Side-chain replacements in a minibinder directed at HypA

A phenylalanine on one helix is the only large aromatic side chain in the site considered here on HypA, a bacterial hydrogenase maturation factor. Small and aliphatic residues lie around it, together with glutamates, a histidine and an arginine. The binder is a helical protein of 66 residues. All structures and outcomes are computed, with designs judged by an interface score rather than by experiment.

Target sequence: MHEISLIESVVALVEDERRKQDFSRVRMIRLRLGALGHAEPEALRFCFDAVTRGTIAEGARLDIDIVLGEGWCSSCSRTVPLEERFAACPICGNAPVQMTAGDELRVAEMEVE

Starting binder sequence: NPDDAEFYRELEEYLAEMRKVLAADEDGSMKEKYKAAFTEIYTRLRAEGKAEQARKFGEEFLSVIQ

The two are predicted to dock like this:
């Protein structure tokens, strides 16, 4: 799965919203991108420029908010920061830590006119 | 589908040349030229109603350019 398909899905969502609200263009799209996911911000920006060309989303500002990783450490019985998918707990050093956040990609917000 | 078979053959040739050129691209100038061409090719395929071909081209292009 690649950034092209992700951005194509974003554009499809925009078109669905246009049918509901009848706006004429998109000024900004905000994505939430998990730091532990496989999508790269630079690649998403490149894909966004290419894929939105000729669509209602052309020229929109793309804001990418990074969602930091979190995981459950059973040894500590708590949620801890997780910098890599397979990192050990930064508190006790035990592994594996079960990832609970940081693997998402979604549209959080859209500004239209 | 004969159009699909021809497309995938041409795509494979395009990607092979792209890899060869990029391997010799010391200053990144060819990389930027490929990126610009990508937008034109992707947009043209979409305009021709060839959405699946456009998506496949994009997926393969990204695997080489990155």
């Amino acid at each position: 799965m690649h950034e092209i398909s992700l951005i194509e899905s974003v554009v499809a969502l925009v078109e669905d919203e246009r049918r509901k609200q009848d706006f004429s263009r998109v000024r900004m799209i905000r994505l939430r991108l998990g730091a532990l996911g496989h999508a790269e911000p630079e690649a998403l920006r490149f894909c966004f420029d290419a894929v939105t060309r000729g669509t209602i989303a052309e020229g929109a500002r793309l804001d990418i908010d990074i969602v930091l990783g979190e995981g459950w450490c059973s040894s500590c019985s708590r949620t801890v920061p997780l910098e890599e998918r397979f990192a050990a707990c930064p508190i006790c050093g035990n592994a594996p830590v079960q990832m609970t956040a940081g693997d998402e990609l979604r549209v959080a917000e859209m500004e239209v006119e | 589908n004969p159009d699909d078979a021809e497309f995938y053959r041409e795509l494979e040739e395009y990607l092979a040349e792209m890899r060869k050129v990029l391997a010799a691209d010391e200053d990144g100038s060819m990389k930027e030229k490929y990126k610009a061409a990508f937008t034109e090719i992707y947009t043209r395929l979409r305009a021709e109603g060839k959405a699946e071909q456009a998506r496949k081209f994009g997926e393969e292009f990204l695997s080489v350019i990155q």

The binder initially engages the target through its second and third helices. On helix 2, Lys35 and Phe38 rest against target Phe46, and Thr39 against target Ala50 and Arg53. Binder Glu40 forms a salt bridge with that arginine, and binder Tyr42 a hydrogen bond with target Glu8. On helix 3, Phe61 and Leu62 also meet target Phe46, while Arg55 and Glu59 lie against target Glu8 and His2, respectively. Every replacement is made in the binder, and each design is compared with its parent, the best sequence up to that point.

(1) Leu62 to Val is predicted to be neutral, and the parent is retained. On helix 3, the leucine contacts target Ile4, Phe46 and Cys47. The shorter valine keeps Phe46 and trades the other two for Met1, so a smaller hydrophobic residue appears sufficient here.

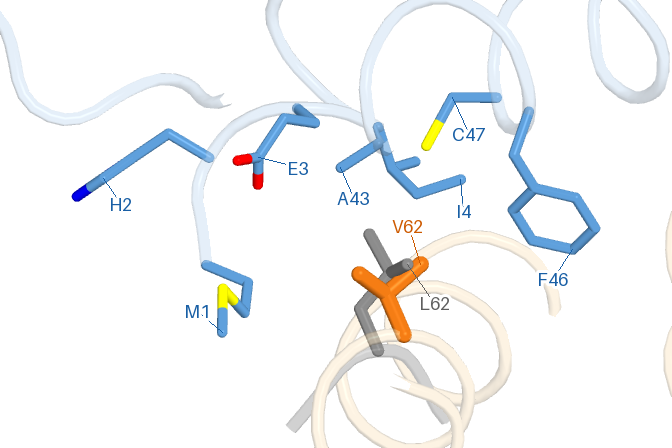
Leu62 to Val near target Met1, Ile4, Phe46 and Cys47, with the old side chain in gray, the new one in orange and target residues in blue. Here and below, any dashes link polar atoms that lie close in one sampled model; only those that persist from model to model count as bonds in the text.

(2) Phe38 to Gln together with Tyr42 to Phe gives a predicted loss. In the parent, Phe38 covers target Ile4, Phe46 and Ala50, while Tyr42 leans on target Val51 and hydrogen-bonds to Glu8. The design cannot be placed reliably on the target. Both the polar amide at a nonpolar patch and the missing hydroxyl could contribute.

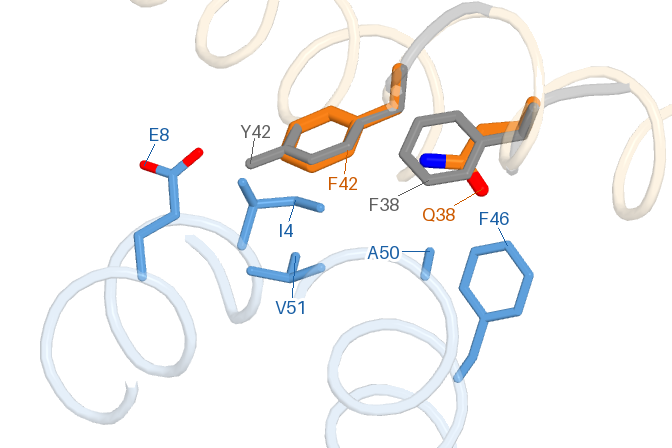
Phe38 to Gln and Tyr42 to Phe, overlaid on the parent's pose, with target Ile4, Glu8, Phe46, Ala50 and Val51.

(3) Tyr42 to Met underperforms in silico, and its binding geometry is uncertain. Methionine could in principle supply nonpolar contact with target Val51, but it lacks both the rigid ring and a hydrogen-bond donor for target Glu8.

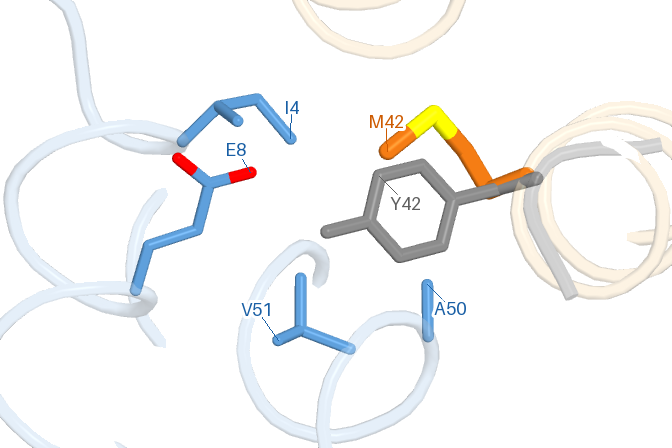
Tyr42 to Met beside target Ile4, Glu8, Ala50 and Val51.

(4) Ala36 to Glu leaves the score essentially unchanged and is not carried forward. Although the position belongs to helix 2, neither residue makes a persistent contact with the target, so the added charge presumably has nothing to act on.

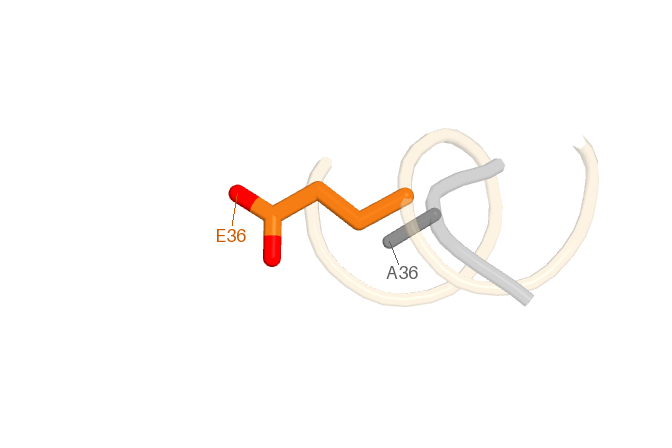
Ala36 to Glu, with no target residue near enough to be drawn.

(5) Gly58 to Ala is predicted to be deleterious. The glycine, on helix 3, only grazes target Ile4, and with alanine the model finds no dependable arrangement of the complex. Alanine usually favors a helix, so the likelier explanation is that even a methyl group crowds a point of close approach.

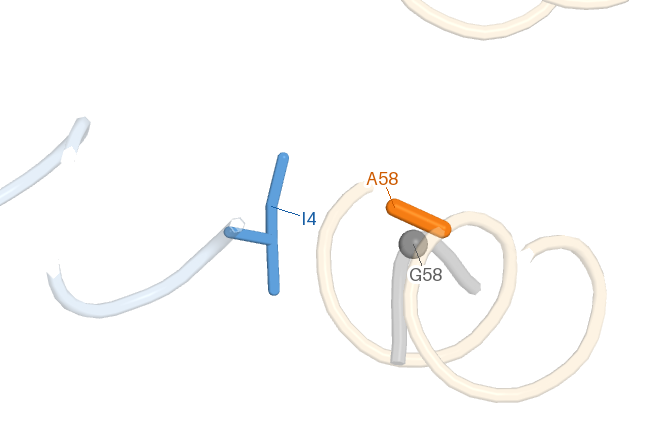
Gly58 to Ala next to target Ile4.

(6) With Phe38 to Ala, predicted affinity is lower. The ring that spans target Ile4, Phe46 and Ala50 is reduced to a methyl group, and the pose becomes uncertain. The replacement probably leaves a gap in the hydrophobic center of the interface.

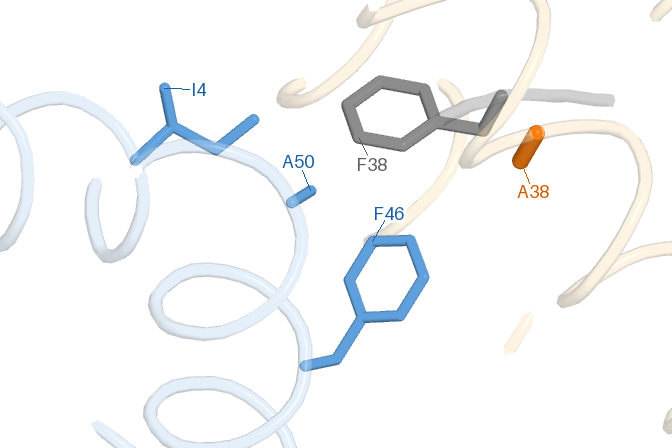
Phe38 to Ala facing target Ile4, Phe46 and Ala50.

(7) Tyr42 to Val is inferior by the score and yields no trustworthy model of the complex. Valine is short, suits helices relatively poorly and cannot hydrogen-bond to target Glu8. As with methionine, hydrophobic character alone seems unable to stand in for tyrosine.

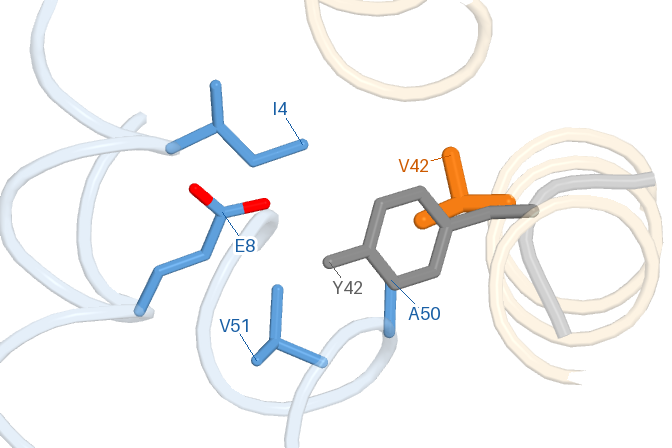
Tyr42 to Val with target Ile4, Glu8, Ala50 and Val51.

(8) Leu62 to Phe results in a predicted loss. The leucine fits against target Ile4, Phe46 and Cys47, whereas the phenylalanine design has no well-defined position on the target. Since valine is tolerated, the space may accept a smaller side chain more readily than a bulkier one.

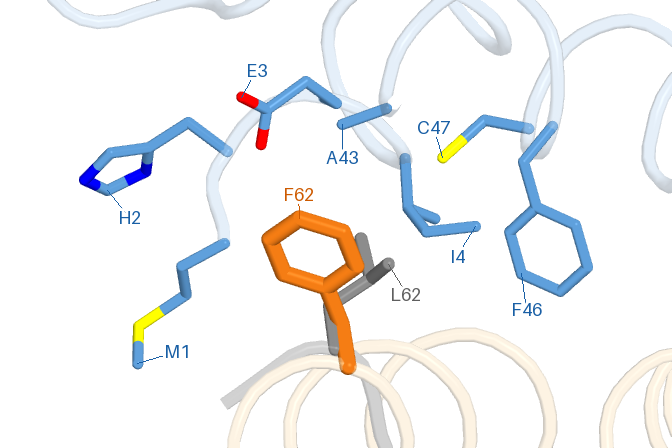
Leu62 to Phe among target Ile4, Ala43, Phe46 and Cys47.

(9) Phe38 to Leu underperforms the parent in silico, again without a reliable pose. Leucine preserves much of the hydrophobicity that alanine removes, yet this is not enough. The patch formed by target Ile4, Phe46 and Ala50 appears to need the size or flat shape of an aromatic ring.

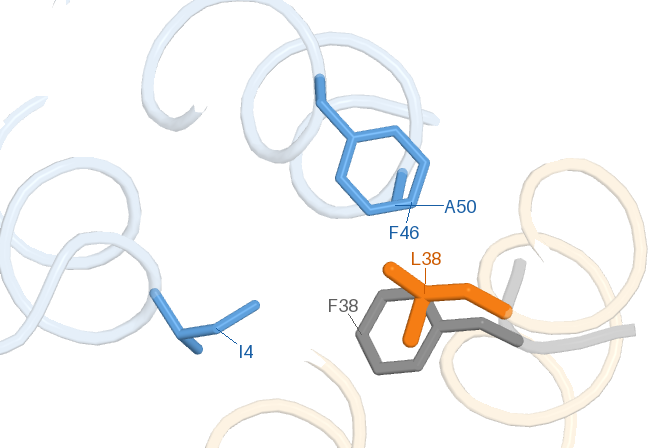
Phe38 to Leu opposite target Ile4, Phe46 and Ala50.

(10) For Glu59 to Pro, the predicted effect is deleterious. The glutamate lies against target His2, but the proline design cannot be positioned with confidence. Proline lacks the backbone amide hydrogen that a helix requires, so distortion of helix 3 is a plausible cause.

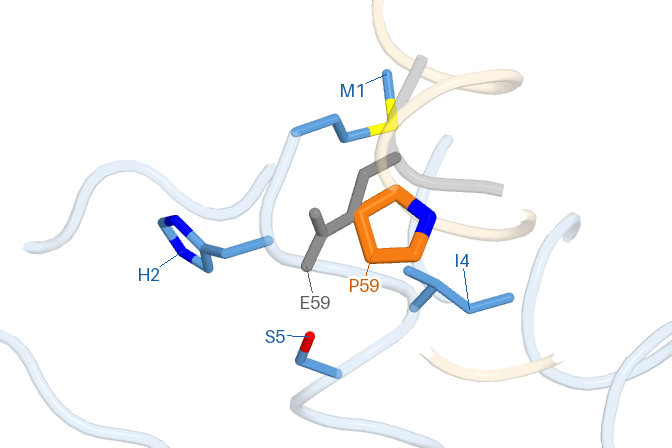
Glu59 to Pro near target Met1, His2, Ile4 and Ser5.

(11) Thr43 to His produces a predicted gain, and this design becomes the parent. From helix 2, threonine makes only marginal contact with target Ala50 and Arg53. Histidine hydrogen-bonds to the backbone of Ala50 and settles against target Val51 and Arg53. Its longer reach and polar ring seem well matched to the end of a target helix, where backbone carbonyls often lack partners.

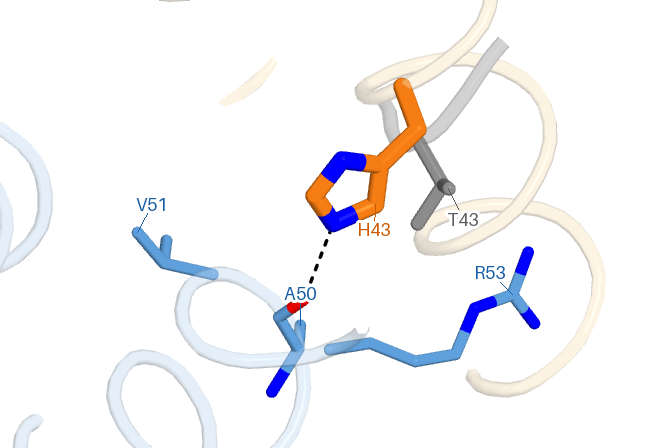
Thr43 to His alongside target Ala50, Val51 and Arg53.

(12) Phe38 to Arg combined with Leu62 to Tyr is far inferior by the score. Both original residues contact target Ile4 and Phe46, and no credible pose remains after their replacement. A charge on the nonpolar patch and excess bulk at position 62 would each agree with earlier designs, but their shares cannot be separated.

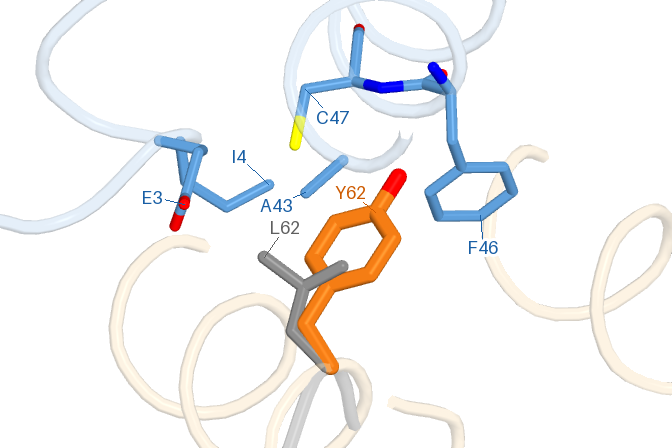
Leu62 to Tyr, overlaid on the parent's pose, with target Ile4, Ala43, Phe46 and Cys47.

(13) Leu62 to Val together with Gln66 to Phe brings a large predicted gain, and both replacements are carried forward. Val62 keeps only the contact with target Phe46. The C-terminal glutamine has no lasting partner, whereas Phe66 lies across target Glu42, Ala43 and Phe46, extending the covered surface. Because Val62 alone is neutral in design 1, the new ring is the probable source of the gain, although the shorter valine may help to accommodate it.

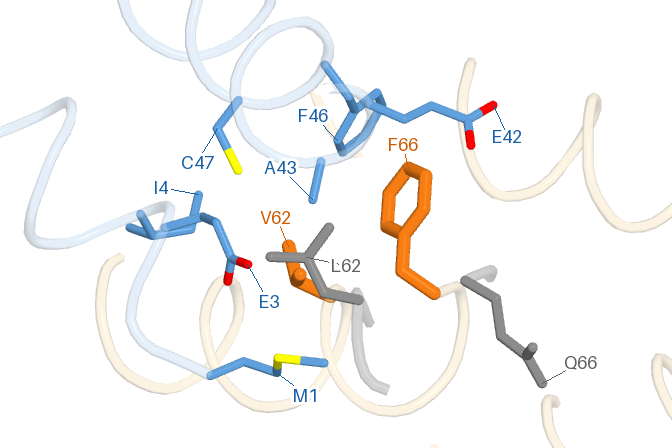
Leu62 to Val and Gln66 to Phe with target Ile4, Glu42, Ala43, Phe46 and Cys47.

(14) Glu59 to Leu with Phe61 to Tyr lowers predicted affinity. In this parent, Glu59 just brushes target Met1 and Ile4. Leucine makes fuller contact, with target His2 and Ile4, and binder Val62 reaches target Cys47. However, Tyr61 loses the hold of Phe61 on target Phe46, and a salt bridge that the parent makes between binder Arg46 and target Glu8 disappears. These losses may outweigh the additions, though neither replacement is tested alone.

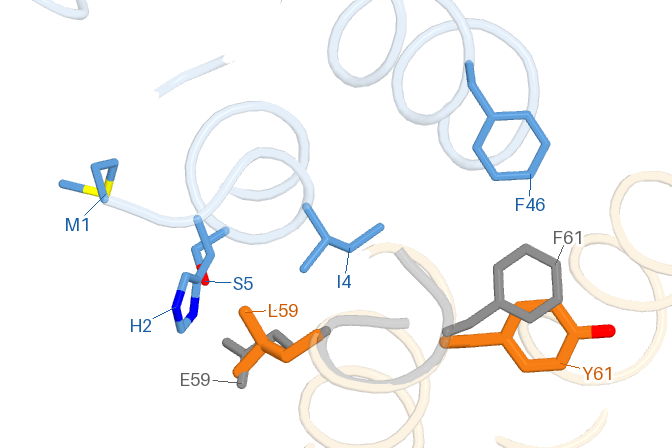
Glu59 to Leu and Phe61 to Tyr near target Met1, His2, Ile4 and Phe46.

(15) Glu59 to Ile outperforms the parent in silico and is adopted. Isoleucine rests against target His2, in place of the glutamate's glancing contacts with Met1 and Ile4. Meanwhile, target Ile4 gains contact with binder Tyr42 and loses it with binder Phe38. A nonpolar side chain may suit this edge better than a carboxylate, but the contacts explain the gain only in part.

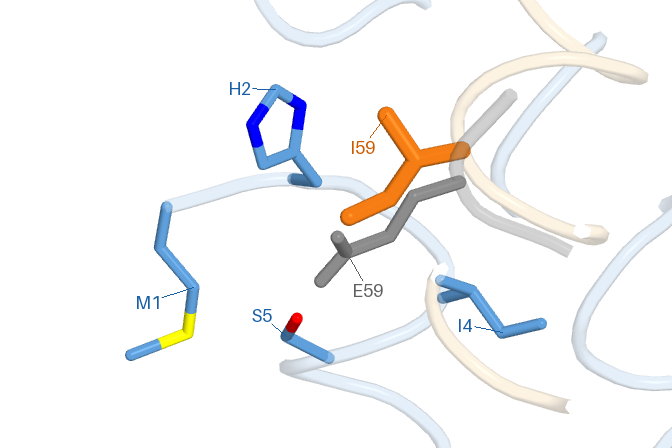
Glu59 to Ile beside target Met1, His2, Ile4 and Ser5.

(16) Glu40 to Arg plus Phe66 to Tyr is predicted to be deleterious. The charge reversal abolishes the salt bridge with target Arg53, and Arg40 finds no stable partner. Tyr66 retains the contacts of Phe66 with target Glu42, Ala43 and Phe46. The broken salt bridge is therefore the more evident suspect, although a cost from the added hydroxyl cannot be excluded.

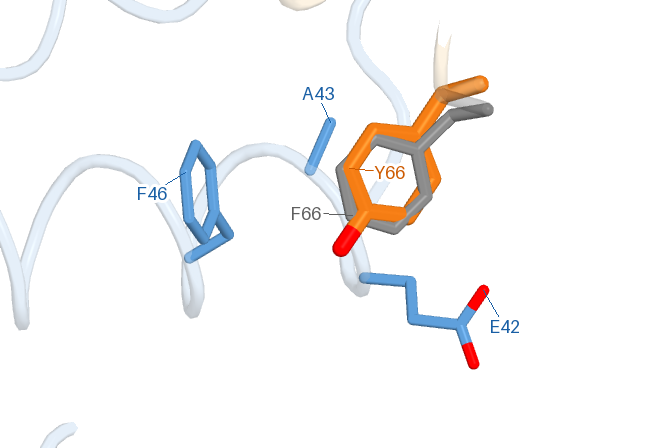
Phe66 to Tyr against target Glu42, Ala43 and Phe46.

(17) Tyr42 to Phe, here made alone, is inferior by the score. The ring still meets target Ile4 and Val51, and binder Ile59 even gains contact with Ile4, but the hydrogen bond to target Glu8 is gone. As only the hydroxyl is removed, this is the clearest indication that the bond matters, and it fits the losses with methionine and valine.

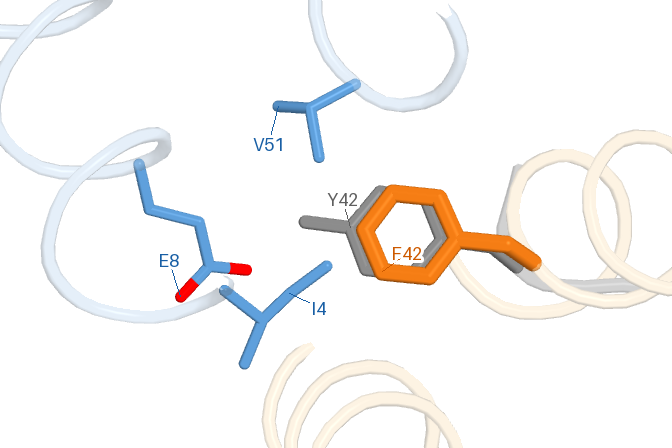
Tyr42 to Phe with target Ile4, Glu8 and Val51.

(18) Asn1 to Ser has no appreciable predicted effect, so the parent stands. The binder's N-terminal residue makes no sustained contact with the target in either form.

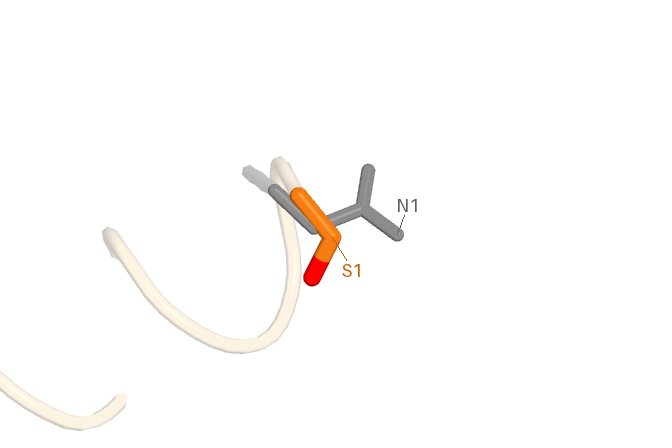
Asn1 to Ser, with no target residue within drawing range.

(19) Thr39 to Phe together with Gly58 to Phe causes a large predicted loss. Phe39 contacts target Phe46, Asp49 and Ala50, giving up the threonine's contact with Arg53, and Phe58 meets target Ile4, Cys47, Ala50 and Val51. The binder shifts: its Lys31 and Lys35 form salt bridges with target Glu42, and its Tyr42 moves from target Ile4 to Ala50. The Tyr42 hydrogen bond to target Glu8 and the Glu40 salt bridge to target Arg53 both break. The added bulk, from one ring or both, apparently displaces the binder from more valuable interactions.

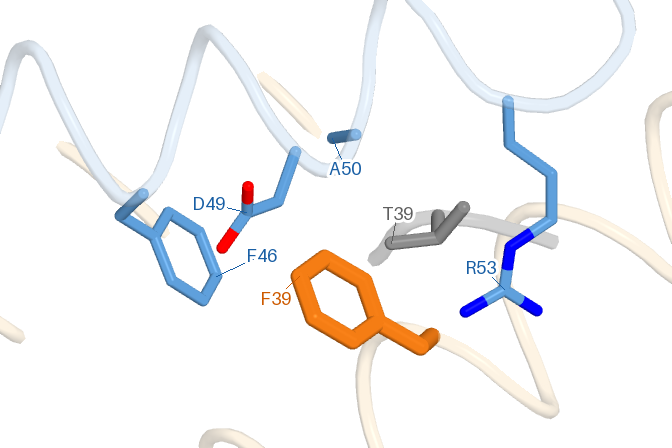
Thr39 to Phe near target Phe46, Asp49, Ala50 and Arg53.

Design 15 is the best overall, carrying Thr43 to His, Glu59 to Ile, Leu62 to Val and Gln66 to Phe. It is far superior to the starting binder by the score, and its interface is predicted with confidence.

Final binder sequence: NPDDAEFYRELEEYLAEMRKVLAADEDGSMKEKYKAAFTEIYHRLRAEGKAEQARKFGIEFVSVIF

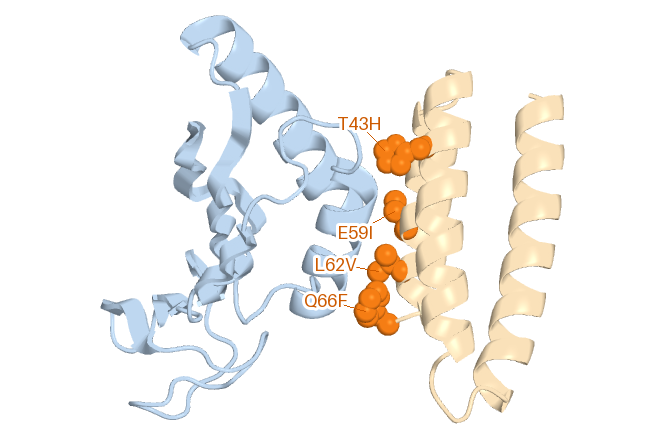
The final complex, with the target in pale blue, the binder in pale orange and side chains that differ from the start as orange spheres.

The predictions favor a binder that surrounds target Phe46 with close-fitting, largely nonpolar surface. Binder position 38 needs phenylalanine among the residues tried, and position 62 a modest aliphatic residue such as valine or leucine. Lys35 and Phe61 also contact this ring, and a phenylalanine at position 66, paired with Val62, extends the cover to target Glu42 and Ala43. Isoleucine is favored at position 59, against target His2.

Around this center, the models favor specific polar partners. Binder Tyr42 offers its hydroxyl to target Glu8, which binder Arg46 and Arg55 also contact. Binder His43 bonds to the backbone of target Ala50, and an acidic residue at binder position 40 complements target Arg53. The predictions argue against smaller or polar residues at binder position 38, loss of the hydroxyl at 42, aromatic bulk at 62, proline at 59 and enlargement of Gly58. On the weaker evidence of paired replacements, they also discourage a large ring at 39, a positive charge at 40 and tyrosine at 61.